# Side-chain changes in a nanobody against a single-stranded DNA-binding protein

The starting design was a nanobody modelled against the strands and loops of a Bacteroidota single-stranded DNA-binding protein. All structures here were computed, so read every change in binding as a prediction.

Target sequence: MEIIGRVTKDAQVRKLKDGRELVAFSIAINDHYKTKSGEKREETTYINCSYWVNVKAAELIRKGGIVSLFGRIGLNAYKSMDGDFHAHLTFHVNAFKVIAQQKKGTAKEYQPVSAGADNDDLPF

Starting nanobody: EVQLVESGGGLVQAGGSLRLSCAASGSLSDFSVVGWYRQAPGKQRVVVASIYIGGKTDYSNSVKGRFTISRDNAKNTVYLQMNSLKPEDTAVYYCWLEDWLKEEYWGQGTQVTVSS

Residues are numbered sequentially along each chain, without an antibody numbering scheme. The nanobody's CDR3 loop lay across the target from Arg14, Leu16 and Lys17 to the strand at Asn48–Ser50. CDR1 reached target Lys9 and Tyr78, while CDR2 covered Tyr78, Ser80, Met81, His86 and His88. Each mutant below carried replacements in the nanobody and was compared with the reference, the best design up to that point.

1. The first replacement, p.Glu103Asp, shortened a CDR3 side chain that rested on target Leu16. Predicted affinity was much lower, and no reliable binding pose emerged. Aspartate keeps the charge but has one less methylene, so it may have offered the leucine too little nonpolar surface.

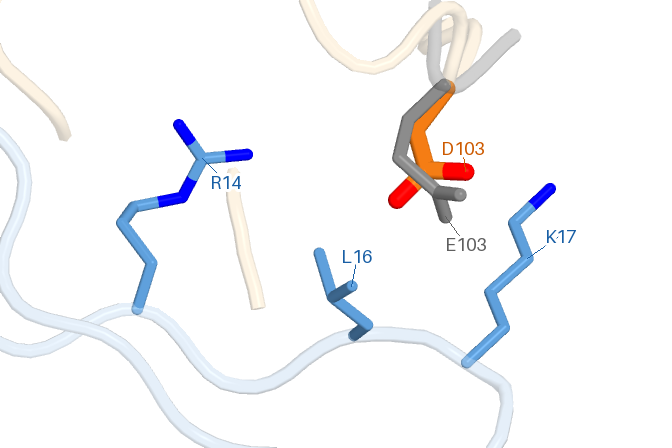
Binder p.Glu103Asp beside target Arg14, Leu16 and Lys17, with the old side chain gray, the new one orange and target residues blue. Throughout, dashed lines are the polar contacts of just the one model drawn; the text goes by what most predictions agree on, which may be fewer bonds.

2. In CDR2, p.Asp58Glu lengthened a residue that touched target Ser80 and Met81, hydrogen-bonded to the Met81 backbone and sat near the like-charged Asp82. The modelled interface deteriorated. Glutamate kept those contacts and added a hydrogen bond to Ser80, but binder Lys64 lost its salt bridge to Asp82, which may have outweighed the gain.

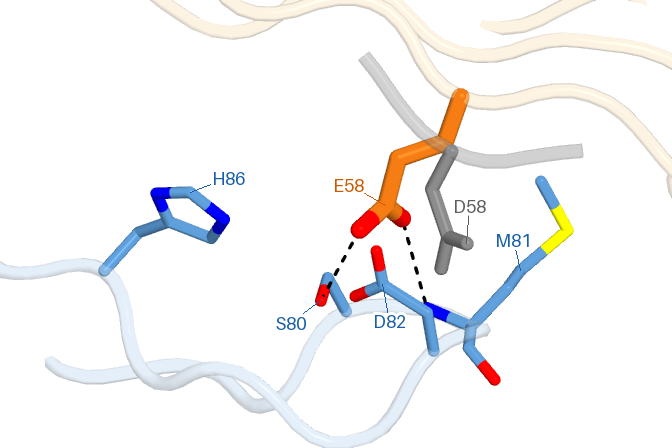
Binder p.Asp58Glu with target Ser80, Met81, Asp82 and His86.

3. This mutant combined p.Ser27Gly, p.Tyr52Leu and p.Glu103Tyr. On the target, the serine had hydrogen-bonded to Lys9, the tyrosine had lain against Tyr78, Ser80 and His86, and the glutamate had met Leu16. It was expected to be a weaker binder. Gly27 made no lasting contact and Leu52 retained only His86, while Tyr103 kept Leu16 and hydrogen-bonded to target Arg20. Either loss could have contributed.

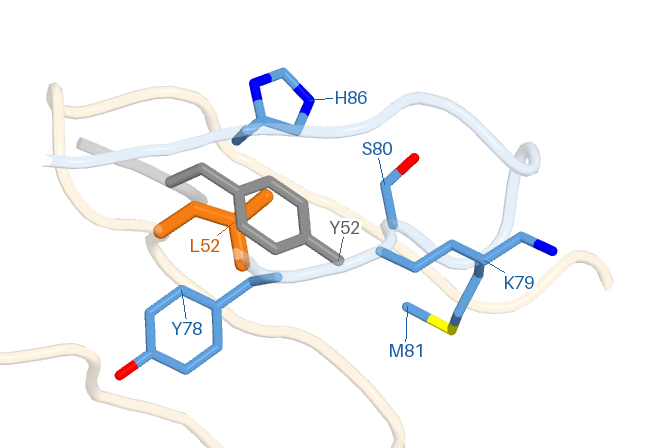
Binder p.Tyr52Leu with target Tyr78, Ser80, Met81 and His86.

4. Next, p.Trp100Ser replaced the CDR3 ring that covered target Asn48, Cys49, Ser50, His88 and Thr90, at a position whose backbone hydrogen-bonded to Asn76. Predicted affinity was lower. The mutant could not be placed with confidence, plausibly because serine is too small to cover that stretch of sheet.

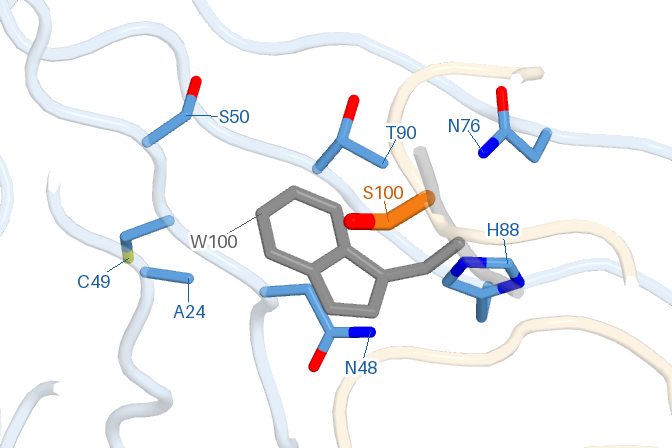
Binder p.Trp100Ser with target Asn48, Cys49, Ser50, Asn76, His88 and Thr90.

5. In CDR1, p.Ser32Asp changed a residue that touched and hydrogen-bonded to target Tyr78. The modelled interface improved, and this mutant became the reference. Asp32 kept Tyr78 and added hydrogen bonds to target Asn76 and His88, while binder Glu98 also bonded to Tyr78. A carboxylate can accept hydrogen bonds from several directions, which probably suited this cluster of donors.

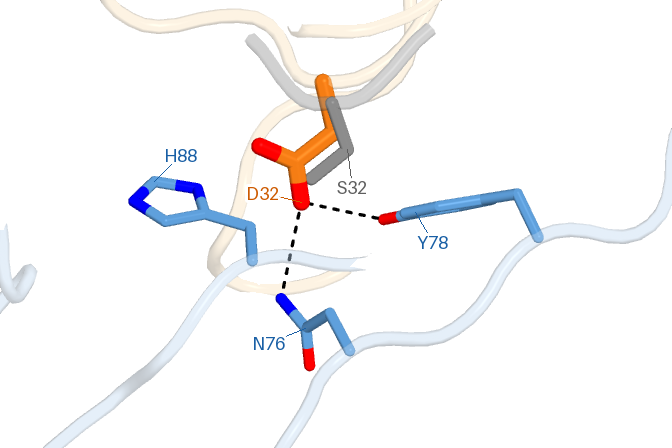
Binder p.Ser32Asp with target Asn76, Tyr78 and His88.

6. The replacements p.Tyr52Ala, p.Leu101Lys and p.Tyr105Ser came together. Tyr52 had covered target Tyr78, Ser80 and His86, while Leu101 met Leu22 and Tyr105 met Lys17. The result was expected to be a far weaker binder, with no dependable pose. Removing two rings and putting a charge beside a leucine probably cost packing, though the effects could not be separated.

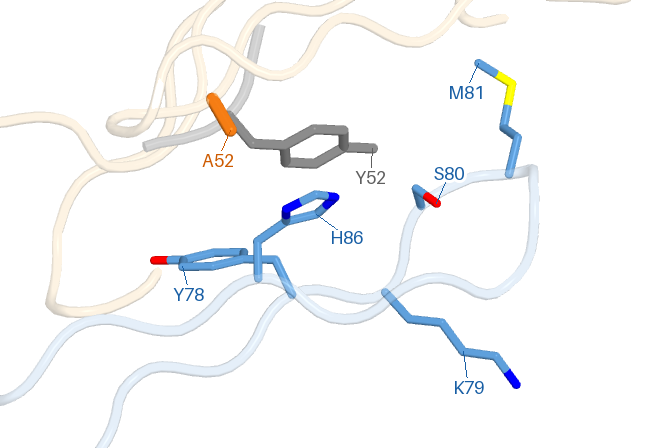
Binder p.Tyr52Ala, laid onto the earlier design's pose, with target Tyr78, Ser80 and His86.

7. With p.Tyr52Phe, the ring against target Tyr78, Ser80 and His86 lost only its hydroxyl. Predicted affinity was about the same, and the reference stayed. Phenylalanine kept the same partners, suggesting that the ring did the work here.

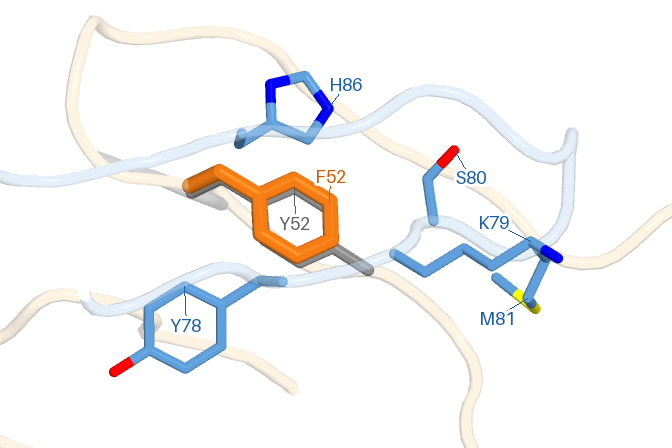
Binder p.Tyr52Phe with target Tyr78, Ser80 and His86.

8. This mutant paired p.Tyr59Phe, at a position that only grazed target Met81, with p.Trp100Phe, whose indole now lay on target Ala24 and Asn48–Ser50. The modelled interface held level, so neither was kept. Phe59 remained peripheral. Phe100 preserved the packing and the backbone bond to Asn76 and also reached Thr90, so a smaller aromatic ring appeared sufficient.

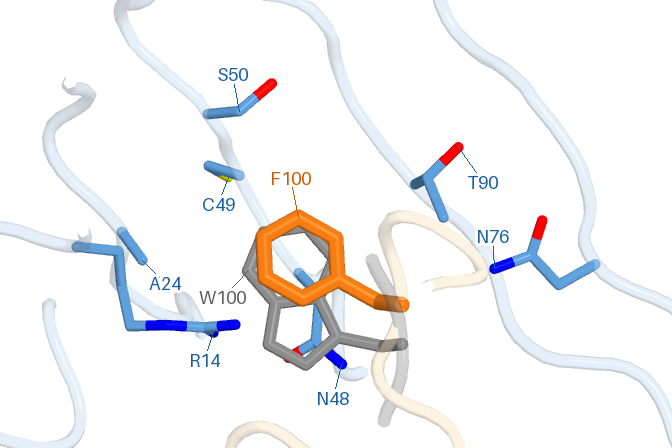
Binder p.Trp100Phe with target Ala24, Asn48, Cys49, Ser50, Asn76 and Thr90.

9. Here p.Phe31Ala removed a CDR1 ring with no persistent target contact, and p.Glu98Met replaced a CDR3 hydrogen-bond partner of target Tyr78. Predicted affinity was higher, and both were carried forward. Ala31 stayed off the target and Met98 settled against Tyr78, although binder Asp30 lost a salt bridge to target Lys9. Methionine suits aromatic neighbours, but the gain could also have come from Ala31 reshaping its loop.

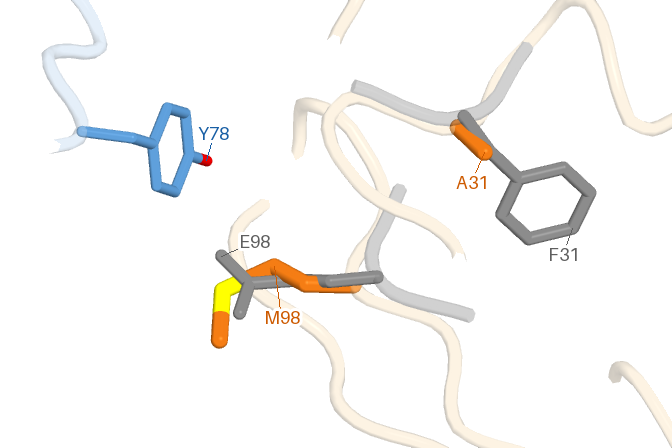
Binder p.Glu98Met and p.Phe31Ala, with target Tyr78.

10. The replacement p.Trp100Leu put an aliphatic side chain where the indole had covered target Ala24 and Asn48–Ser50. The modelled interface deteriorated sharply, leaving no trustworthy pose. Set beside the serine and phenylalanine results, this suggested that the site needed a flat ring as well as hydrophobicity.

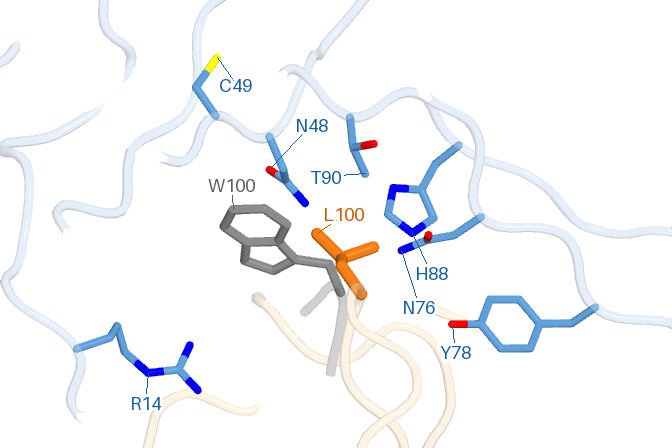
Binder p.Trp100Leu, laid onto the earlier design's pose, with target Asn48, Cys49, Asn76 and Thr90.

11. This mutant carried p.Asp32Asn, p.Ile53Ser and p.Lys102Arg. Asp32 had hydrogen-bonded to target Asn76, Tyr78 and His88, Ile53 had leaned on His88, and Lys102 on Asn76. It was expected to be a much weaker binder. Ser53 and Arg102 formed hydrogen bonds with their partners, but Asn32 kept only a backbone bond to Tyr78, alongside its packing. Losing the carboxylate's network was a likely cause, though it was not isolated.

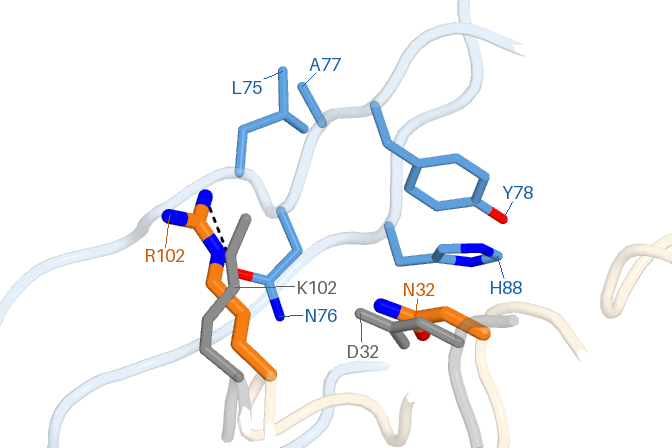
Binder p.Asp32Asn and p.Lys102Arg with target Asn76, Tyr78 and His88.

12. In CDR3, p.Glu104Asp shortened a residue that hydrogen-bonded to target Lys17 through its backbone. Predicted affinity hardly moved, and the reference was retained. Asp104 kept that bond and added a salt bridge to Lys17, perhaps worth little because water competes for such pairs.

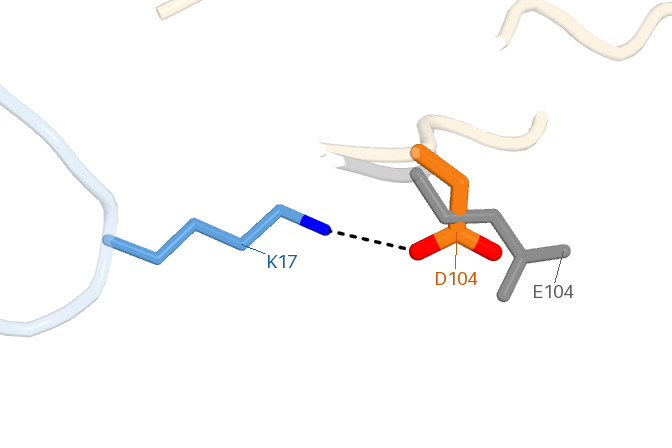
Binder p.Glu104Asp with target Lys17.

13. Then came p.Ile53Arg, p.Asp99Thr and p.Tyr105Trp, at positions that had touched target His88, formed a salt bridge with Arg14 and rested on Lys17, respectively. The modelled interface improved, making this the reference. Arg53 and Trp105 kept their partners, while Thr99 gave up the salt bridge and only brushed Tyr78. Binder Leu101 spread onto target Arg14 and Leu16, and Glu103 onto Lys17, although Asp32 lost its bond to His88. Closer CDR3 packing may explain the gain, which could not be assigned to one replacement.

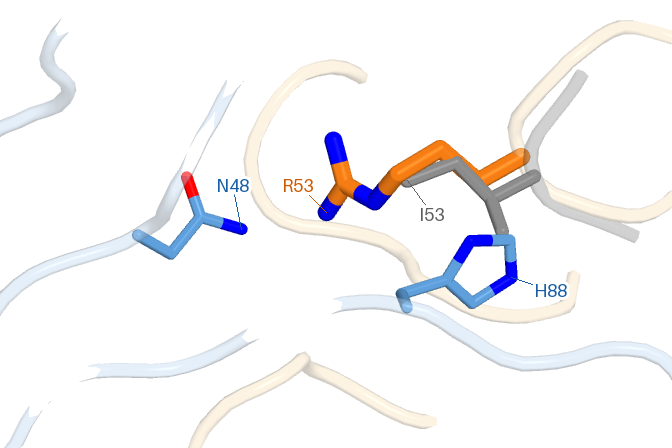
Binder p.Ile53Arg with target Asn48 and His88.

14. The pair p.Trp100Gln and p.Leu101Glu changed neighbours that had covered target Asn48–Ser50 and the Arg14, Leu16 and Leu22 patch. Predicted affinity was far lower. Gln100 hydrogen-bonded to the Asn48 backbone and touched Thr90 but left Cys49 and Ser50. Glu101 formed a salt bridge with Arg14 while lying against target Leu16, Leu22 and Trp52. The polar contacts probably could not repay a lost ring and a charge in nonpolar surroundings.

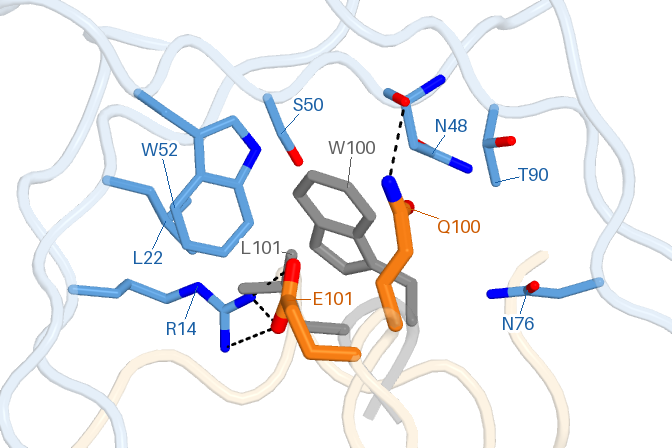
Binder p.Trp100Gln and p.Leu101Glu with target Arg14, Leu22, Asn48, Ser50, Trp52 and Thr90.

15. This mutant joined p.Asp32Gln, p.Val33Leu and p.Tyr59Ala. Asp32 had hydrogen-bonded to target Asn76 and Tyr78 and touched His88, Val33 had met Tyr78, and Tyr59 had skimmed Met81. The modelled interface deteriorated greatly. Gln32 kept its bond to Asn76 but lost the one to Tyr78, and both Leu33 and binder Met98 left that ring. Ala59 stayed marginal. The longer side chains may have crowded the fit around Tyr78.

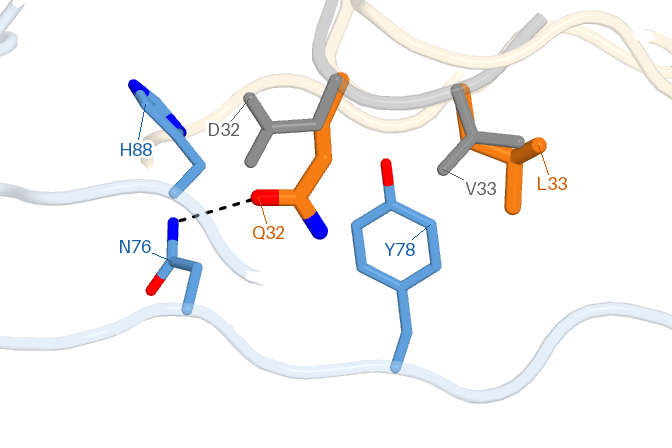
Binder p.Asp32Gln and p.Val33Leu with target Asn76, Tyr78 and His88.

16. In p.Asp58Lys with p.Glu104Tyr, the first replacement reversed the charge beside target Ser80, Met81 and Asp82, and the second changed a residue whose backbone held target Lys17. This was expected to be a much weaker binder. Tyr104 kept its backbone bond. Lys58 formed salt bridges with target Asp82 and Asp84 but lost Ser80 and the Met81 backbone bond, and binder Asp32 loosened from His88. Matching charges apparently did not compensate for the altered fit.

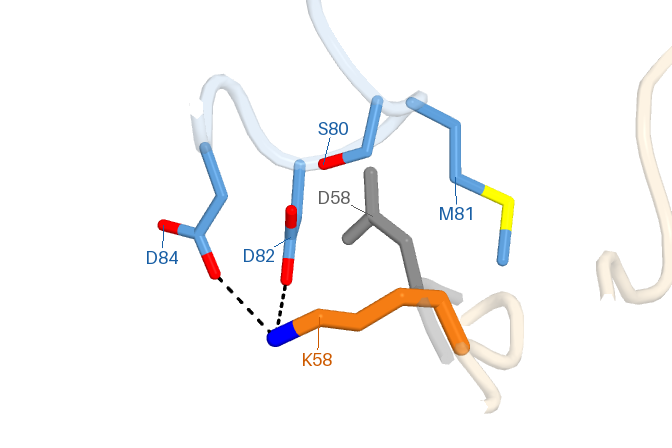
Binder p.Asp58Lys with target Ser80, Met81, Asp82 and Asp84.

The best design was mutant 13, carrying p.Phe31Ala, p.Ser32Asp, p.Ile53Arg, p.Glu98Met, p.Asp99Thr and p.Tyr105Trp. Its interface was modelled with confidence, and its predicted affinity was far higher than the starting design's.

Final nanobody: EVQLVESGGGLVQAGGSLRLSCAASGSLSDADVVGWYRQAPGKQRVVVASIYRGGKTDYSNSVKGRFTISRDNAKNTVYLQMNSLKPEDTAVYYCWLMTWLKEEWWGQGTQVTVSS

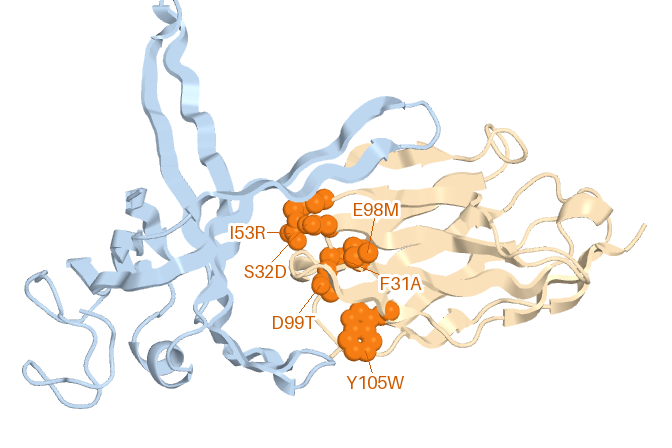
The final complex, with the target pale blue, the binder pale orange and side chains that differ from the start as orange spheres.

For this target, the predictions favored aromatic rings at binder position 100, over target Asn48–Ser50, and at position 52, against target Tyr78, Ser80 and His86. They favored aspartate at binder position 32 to hydrogen-bond with target Asn76 and Tyr78, with Val33 and Met98 packing nearby. Binder Leu101 and Glu103 suited the patch around target Leu16, and the short Asp58 suited the target's Met81 backbone. Designs generally fared worse when they lost those rings, charged position 101, shortened Glu103 or lengthened Asp58. New salt bridges were no assurance of higher predicted affinity, least of all when packing was lost with them.